# Nanobody designs against a DUF2007 domain-containing protein

The target is a DUF2007 domain-containing protein from the Terrabacteria group.

Target sequence: MSDDIVFLMSAPNEPMARFWEQVLSDEGIPALVRPGGPGAGGWGSVATFAHDLFVRQSDLERAREIVADDDDQDVADP

Starting nanobody, numbered sequentially rather than by an antibody scheme: QVQLVESGGGLVQAGGSLRLSCAASRRDFSIYIMAWFRQAPGKEREFVAKIRWNDGGTTYGDSVKGRFTISRDNAEYLVYLQMDSLKPEDTAVYYCAADVIYMRDGKLEAEDYWGQGTQVTVSS

A model of the two together, with the target as the first chain:
Amino acid sequence: MSDDIVFLMSAPNEPMARFWEQVLSDEGIPALVRPGGPGAGGWGSVATFAHDLFVRQSDLERAREIVADDDDQDVADP
Amino acid sequence: QVQLVESGGGLVQAGGSLRLSCAASRRDFSIYIMAWFRQAPGKEREFVAKIRWNDGGTTYGDSVKGRFTISRDNAEYLVYLQMDSLKPEDTAVYYCAADVIYMRDGKLEAEDYWGQGTQVTVSS
């Protein structure tokens, strides 16, 4: 593998992680959602509330821009 | 394929300390989490500690909190378990585990790998 896979972000729950996964996929960026948070993580021995997203190193900066732009748009609640 | 090799196990008296190490032998993957588990004879495998590779965040099993410390060397793909204030109840085979992420057929996938284990024996 010539392109490392790196952490992008934590989403607060699975639906939000799947939302960002889809947004990234629509931009041609493959992403992986993994259960995160406290406990055993991917081994499932402790309840996990957050989910982590991973992308290729080559996509990282573009993925960060996409997520940051949508996040700025989502904070419009006065 | 990833191979995980544990070392540092042995015999120690109660109240003593040991440091376990685990090395990953391949670099064609990205680590999400590395962890330690243990299994005593006649018992189920028990979670001991984990470390998230991206930020170094740690989580511990209740039976070892305050006595064990997990740490990592990112550059060398090493994870450590410092075990202090050891008790006879800590006697077990300790396993290193890794949740790794890789690209296959245009998709990102995850897979678990396990070491062969190292024996820790704590005598009274």

However plausible they look, all structures and binding effects below are computed predictions, and none is measured.

## Design 1: K50Q/A97Y

The K50Q/A97Y variant is predicted to bind about as well as the starting nanobody. In the binder's CDR2, K50 only grazes the target's glycine-rich loop, whereas Q50 hydrogen-bonds to the backbone of G36 and G39 there and rests on G37. In CDR3, A97 lies against target W43, but the much larger Y97 meets target P38 instead.

The pose shifts: binder F37 and F47 pick up contacts with the loop, while I33, A35 and F37 lose target W43. The new loop contacts may simply offset the lost tryptophan packing. The starting nanobody remains the running best.

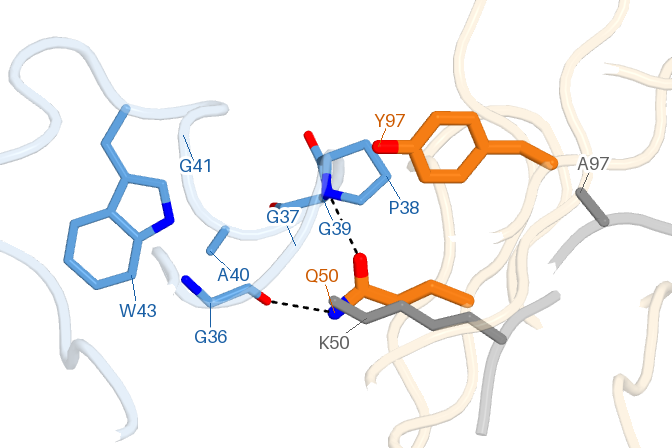
K50Q/A97Y near target G36 to G41 and W43, with old side chains in gray, new ones in orange and target residues in blue. Only one of the repeated predictions is pictured each time, with dashes for its possible hydrogen bonds; the description keeps to bonds found in a majority of the models.

## Design 2: K50F/A110G

The expectation is that K50F/A110G weakens binding. The model cannot place this variant reliably, so only the old contacts offer clues. Binder K50, flexible and charged, becomes a rigid aromatic beside the target's glycine-rich loop. In CDR3, A110 loses the methyl group that sits against target R34. Either replacement could be responsible, and neither is kept.

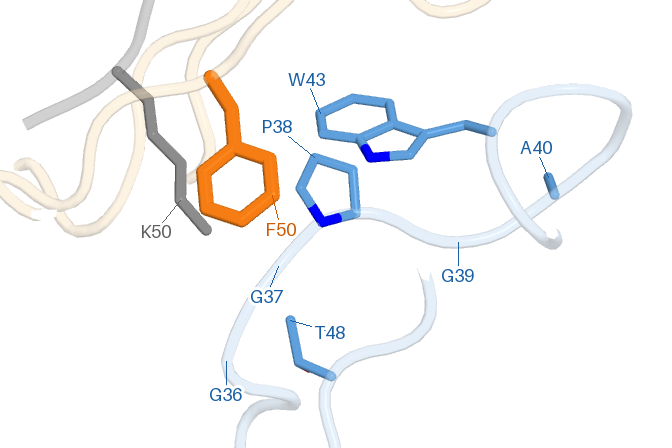
K50F beside target G36 to A40, W43 and T48.

## Design 3: R52N/A110G

In the computational screen, R52N/A110G is predicted to weaken binding. Binder R52, in CDR2, forms a salt bridge with target D52, which a short, neutral asparagine cannot reproduce. Glycine at binder position 110 again gives up a side chain next to target R34 and may loosen CDR3. No dependable complex emerges. A110G is common to this design and the previous one, but its partners could explain both losses. The running best is unchanged.

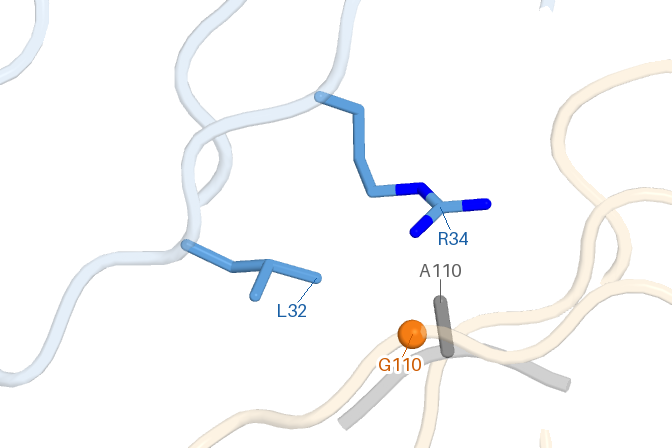
A110G next to target L32 and R34.

## Design 4: A35I/E109M

For the A35I/E109M variant, the prediction is weaker binding. Binder A35, in CDR1, is one of the residues surrounding target W43, and a branched isoleucine may take up room that the indole ring needs. Binder E109, in CDR3, only brushes target L32. Crowding is a reasonable inference, though the variant's position on the target is too uncertain to check it. Both replacements are dropped.

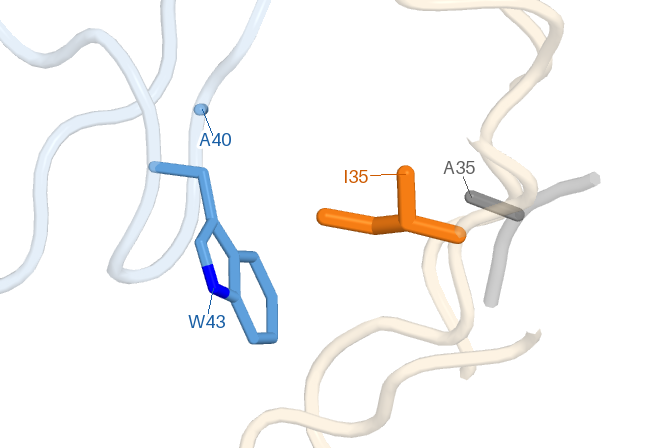
A35I near target A40 and W43.

## Design 5: M103L/D112I

The expectation is that M103L/D112I strengthens binding. Both replacements lie in the binder's CDR3. M103 rests against target R56, and L103 keeps that contact while also reaching target D3 and I5. Binder D112 both hydrogen-bonds to and lies against target W43; I112 retains only the packing. Elsewhere, binder S30 stops packing against target I5.

An aliphatic group may suit the broad indole surface better than a carboxylate, which is costly to strip of water. The leucine's added contacts could matter as well, so the credit belongs to the pair. This design becomes the running best.

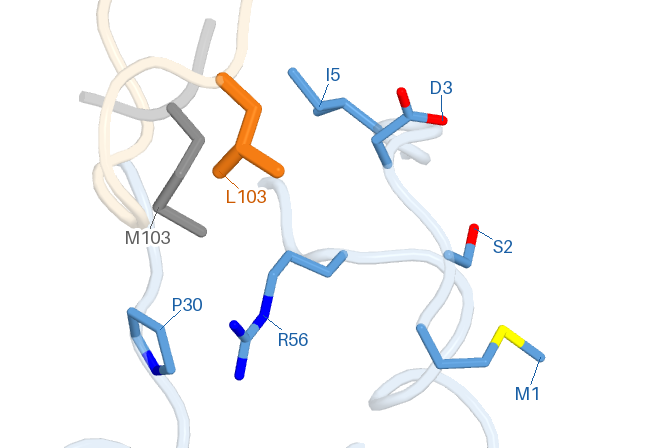
M103L among target M1, S2, D3, I5, P30 and R56.

## Design 6: I101T/I112M

The screen predicts that I101T/I112M greatly weakens binding relative to the running best. In CDR3, binder I101 sits on a hydrophobic patch formed by target I5, L32 and F54. Threonine is smaller and would bring a hydroxyl into that patch. Methionine at binder position 112 stays nonpolar but is longer and more flexible than the isoleucine against target W43. Both hydrophobic sites may be disturbed, although no trustworthy pose shows how. Neither replacement is carried forward.

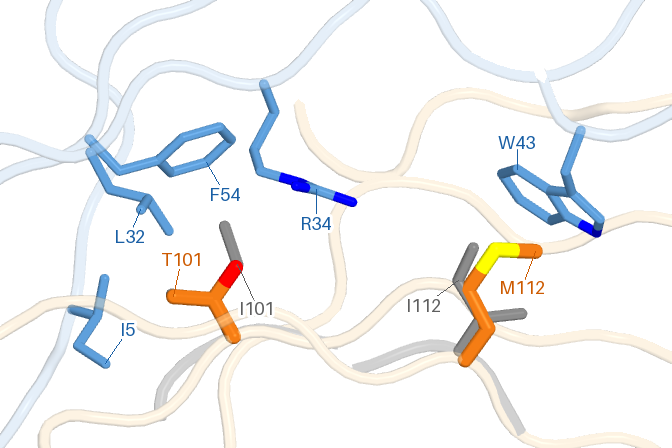
I101T/I112M laid onto the earlier design's pose, with target I5, L32, R34, W43 and F54.

## Design 7: A97K/I112V

The A97K/I112V variant is predicted to bind much more weakly. Binder A97 and I112 both lie against target W43 in the running best. After replacement, K97 merely skims target A40, and the shorter V112 makes no consistent contact. Binder F37 and D99 also lose their packing on the tryptophan.

The pocket around target W43 appears to come apart, perhaps through the added charge, the lost hydrophobic reach or both. The running best stands.

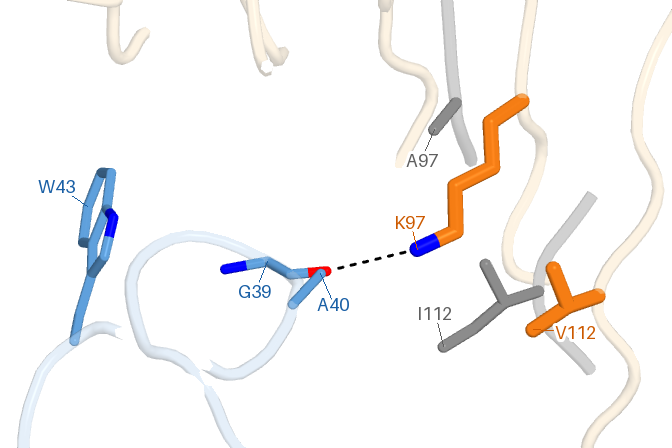
A97K/I112V with target G39, A40 and W43.

## Design 8: Y32Q/D99Y

Y32Q/D99Y is expected to weaken binding sharply. Binder Y32, in CDR1, lies against target R34, P35, D52 and F54, and hydrogen-bonds to D52 and the P35 backbone. Binder D99, in CDR3, forms a salt bridge with target R34 and touches target W43. The replacements remove an aromatic ring at one site and put one in place of the negative charge at the other. The model settles on no clear arrangement, leaving their effects unseparated, and both are discarded.

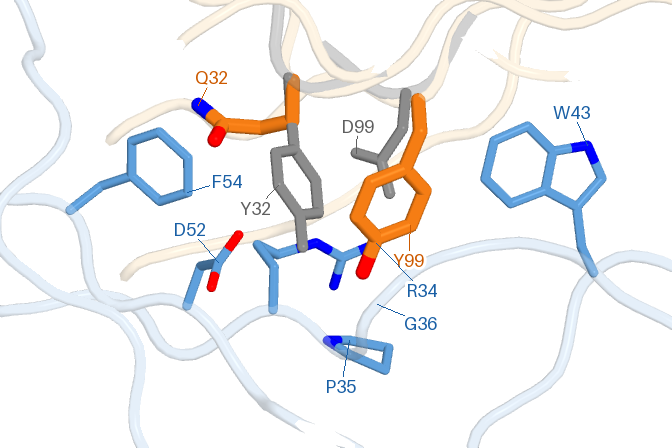
Y32Q/D99Y overlaid on the earlier design's pose, with target R34, P35, G36, W43, D52 and F54.

## Design 9: K50T/D99P

In the screen, K50T/D99P is predicted to weaken binding substantially. In the running best, binder K50 hydrogen-bonds to the backbone of target G36 and P38 and leans on P38. Threonine is probably too short to do the same. Proline at binder position 99 removes the charge that pairs with target R34 and restricts the CDR3 backbone. The complex is unresolved, and the running best keeps K50 and D99.

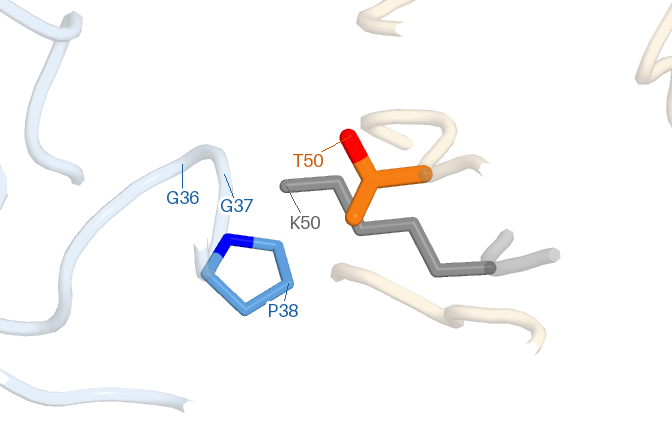
K50T beside target G36, G37 and P38.

## Design 10: Y32S/I101L

For Y32S/I101L, the prediction is stronger binding. Binder S32 keeps only the contact with target F54, giving up the tyrosine's hydrogen bonds and its other packing. Binder L101 still covers target I5 and F54, but touches target R34 where isoleucine touched target L32.

The contacts do not readily explain the gain. Both binder positions meet target F54, so a smaller residue at one might let the other settle more comfortably. The tyrosine's hydrogen bonds, at least, appear dispensable. This design becomes the running best, carrying M103L/D112I with it.

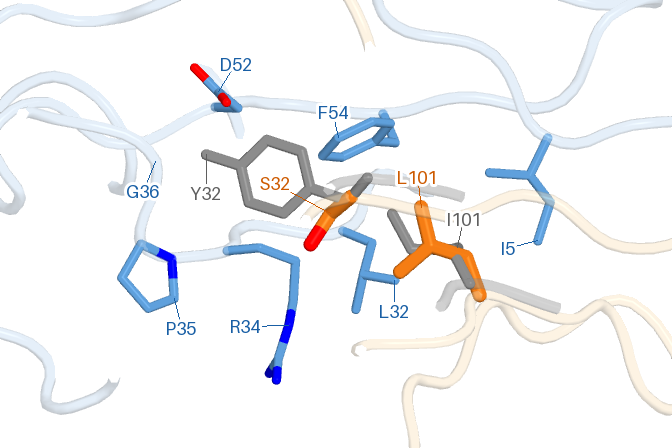
Y32S/I101L with target I5, L32, R34, P35, G36, D52 and F54.

## Design 11: D99E/L108M

The expectation is that D99E/L108M weakens binding by a wide margin. Binder E99 preserves the salt bridge to target R34 and the contact with target W43, and also packs along R34. In CDR3, binder M108 covers target I5, P30, A31, L32 and V55 as leucine does, but misses target R56. Binder L101 loses target R34, while L103 gains target I5.

These modest shifts hardly account for so large a drop. The longer glutamate may strain the fit around the arginine, though the methionine could also contribute. Neither is kept.

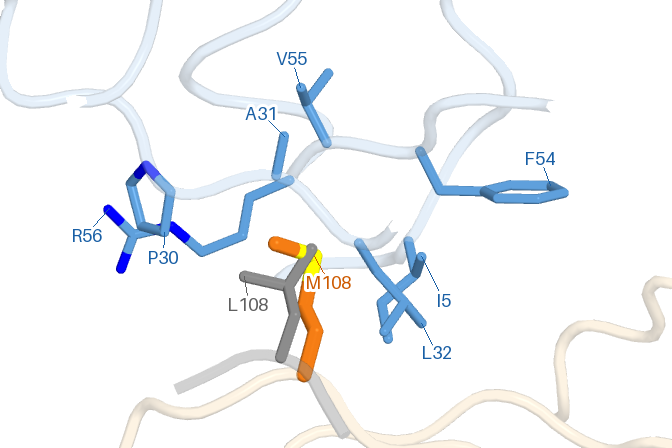
L108M against target I5, P30, A31, L32, F54, V55 and R56.

## Design 12: S32G/D99Y

The screen predicts much weaker binding for S32G/D99Y. Glycine removes the small binder side chain that touches target F54, and tyrosine again removes the binder's salt bridge to target R34. The variant has no convincing placement. D99Y has now accompanied a large loss with different partners, which casts suspicion on it without clearing S32G. The running best is unchanged.

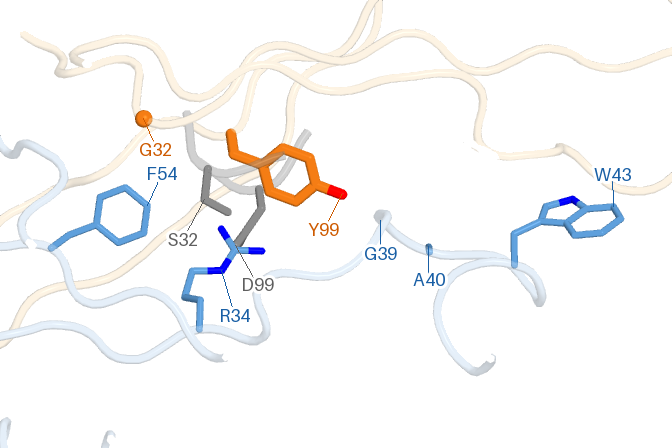
D99Y/S32G with target R34, G39, A40, W43 and F54.

## Design 13: I33F/L103F

The I33F/L103F variant is predicted to bind about as well as the running best. Binder I33, in CDR1, touches target G36 and W43, whereas F33 finds no lasting contact. Binder F103 keeps target R56 and adds target P30. Binder A97 and D99 lose their packing on target W43, and L101 loses target R34.

Position 103 seems to have room for a larger hydrophobic group, and its added contact may balance the losses elsewhere. With no clear gain, the pair is not carried forward.

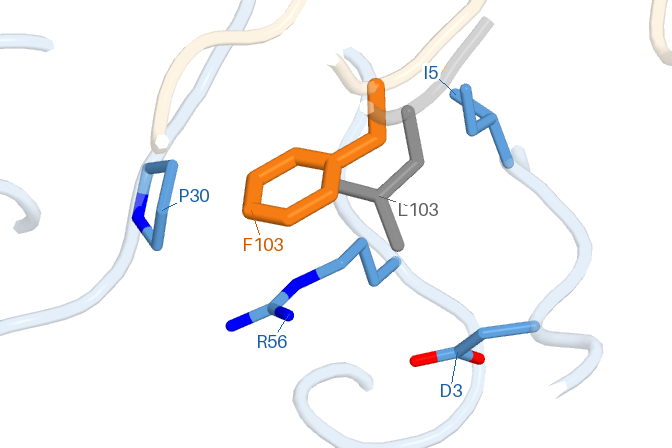
L103F near target D3, I5, P30 and R56.

## Design 14: K50L/A110D

K50L/A110D is expected to weaken binding. Binder K50 now hydrogen-bonds to the backbone of target G42, and L50 makes no regular contact in its place. Binder D110 stays against target R34 and adds a salt bridge to it. Binder L101 loses target R34, and L108 loses target A31 and R56.

The new ion pair is not enough, perhaps because binder D99 already serves that arginine. Leucine also has no side-chain donor for the loop's carbonyls, unlike lysine or the glutamine of design 1. Both replacements are dropped.

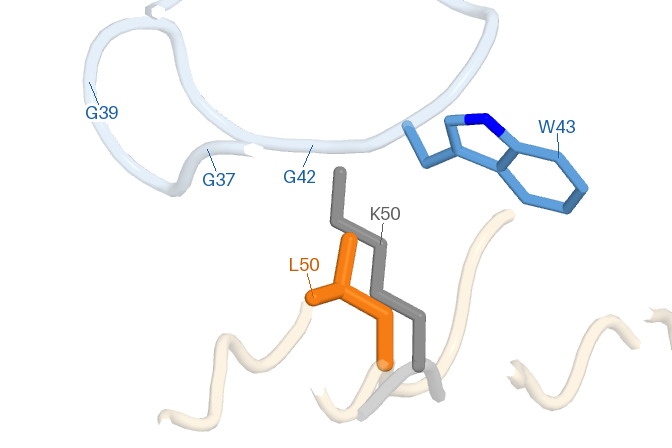
K50L beside target G37, G39, G42 and W43.

## Design 15: R52K/D99E

In the screen, R52K/D99E is predicted to weaken binding. Both salt bridges survive: binder K52 pairs with target D52, and binder E99 with target R34. Binder T59 gains target P38, but L101 loses target R34 and L108 loses target R56.

Preserving the charges does not preserve the predicted affinity. Lysine lacks arginine's flat, multi-donor head, and glutamate is a carbon longer than aspartate, so the geometry of either pair may be less favorable. The running best stands.

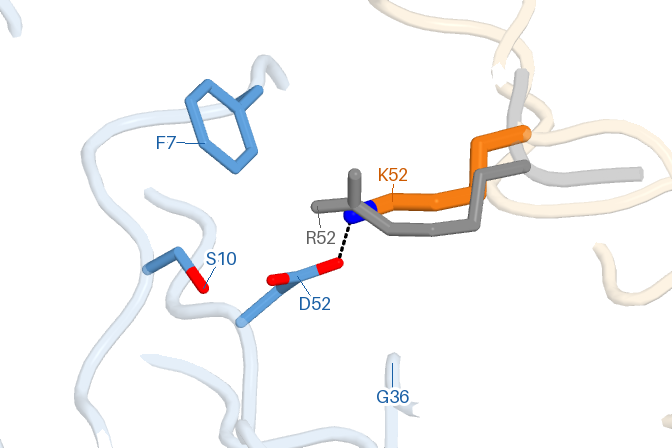
R52K with target F7, S10, G36 and D52.

## Design 16: D99E/L101I

For D99E/L101I, the prediction is far weaker binding. Binder E99 again keeps its salt bridge and packs on target R34 and W43. The restored binder I101 touches target I5, L32 and F54, leaving target R34, and binder L108 loses target R56.

Every design containing D99E has fallen behind, whatever its partner. This suggests that the site needs aspartate's length as well as its charge, although the replacement is never tested alone. Neither change is kept.

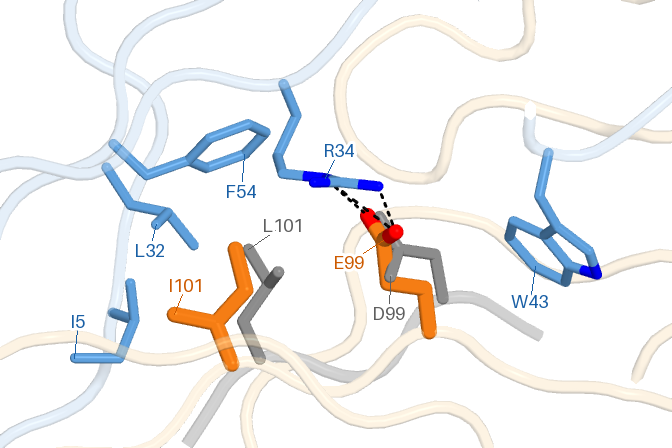
L101I/D99E with target I5, L32, R34, W43 and F54.

## Design 17: T59I/L101M

The expectation is that T59I/L101M leaves binding roughly unchanged. In CDR2, binder T59 is only just within reach of target G39, while I59 lies against target G37 and P38. Binder M101 keeps target I5 and F54 and trades target R34 for L32. The hydrophobic patch seems to accept methionine in this combination, and the extra loop contact brings no evident net benefit. The running best keeps T59 and L101.

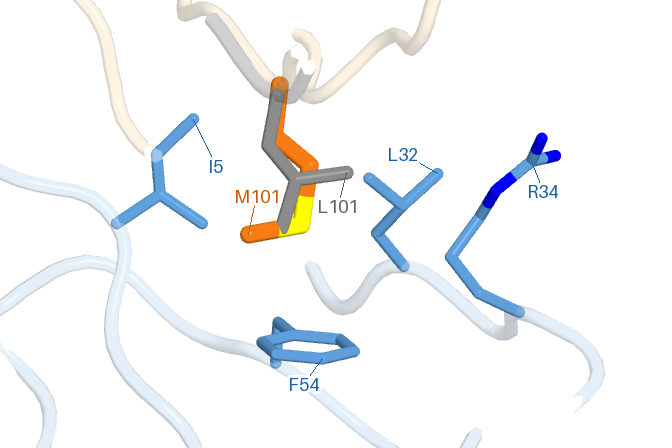
L101M against target I5, L32, R34 and F54.

## Design 18: G106N/I112D

The screen predicts that G106N/I112D weakens binding. At binder position 106 in CDR3, glycine scarcely reaches target P30, and asparagine only grazes target P30 and R56. Returning binder I112 to aspartate reduces its packing on target W43 to a faint touch. Binder T59 gains target P38, while L108 loses target R56.

Together with design 5, this supports isoleucine beside the tryptophan, though replacing the glycine could carry its own backbone cost. Both replacements are discarded.

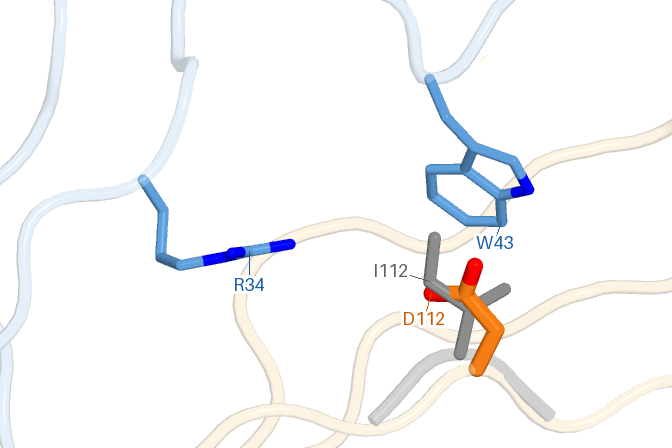
I112D near target R34 and W43.

## Design 19: I33A/E109R

The I33A/E109R variant is predicted to bind more strongly. Binder A33 keeps target W43 but releases target G36, and binder K50 now packs on the tryptophan too. Binder R109, like the glutamate before it, only brushes target L32. Binder L101 loses target R34, and L108 loses target R56.

The smaller alanine may let the indole and lysine settle together. The charge reversal could also suit this acidic target at longer range, but the contacts cannot apportion the gain. This design becomes the running best.

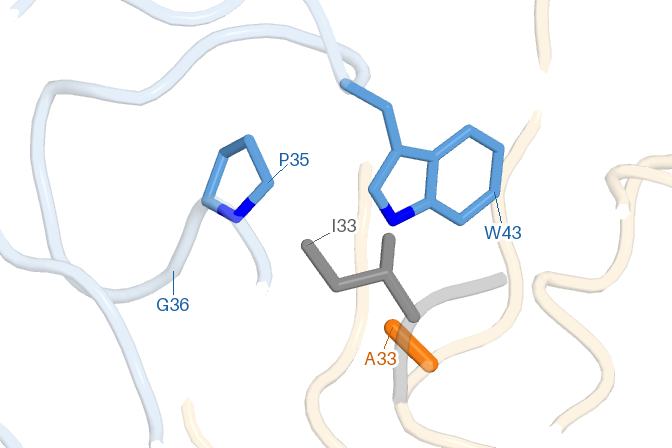
I33A with target P35, G36 and W43.

## What this target wants from a binder

The best design overall is design 19, which carries Y32S/I33A/I101L/M103L/E109R/D112I. It is predicted to bind far better than the starting nanobody, and its interface is modelled with confidence.

Final nanobody: QVQLVESGGGLVQAGGSLRLSCAASRRDFSISAMAWFRQAPGKEREFVAKIRWNDGGTTYGDSVKGRFTISRDNAEYLVYLQMDSLKPEDTAVYYCAADVLYLRDGKLRAEIYWGQGTQVTVSS

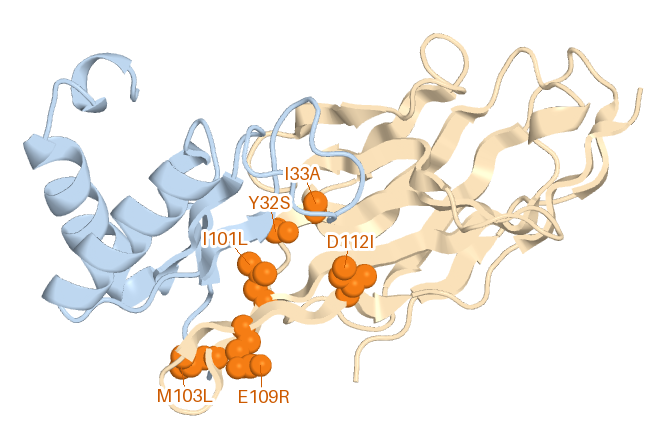
The final complex, with the target in pale blue, the binder in pale orange and side chains that differ from the start as orange spheres.

The predictions favor a largely nonpolar pocket for target W43, formed by small binder residues A33, A35 and A97 together with F37, I112 and the side chains of K50 and D99. Binder K50 also donates a hydrogen bond to the target's glycine-rich loop, which framework F37 and F47 lie against.

On the target's strands, they favor hydrophobic CDR3 side chains: binder L101 on target I5 and F54, L108 across target I5, P30 to L32 and V55, and L103 on target R56. A small S32 suffices beside target F54, and binder S30 hydrogen-bonds to the backbone of target I5. The favored salt bridges join binder D99 to target R34 and binder R52 to target D52. Binder R109 belongs to the best design but has no clear direct role.

Because all replacements come in pairs, the cautions are inferences. The predictions argue most consistently against changing binder D99, even to glutamate. They also disfavor replacing R52 or A110, putting a hydrophobic or short residue at 50, enlarging A35, placing lysine at 97 or threonine at 101, and exchanging I112 for valine, methionine or aspartate.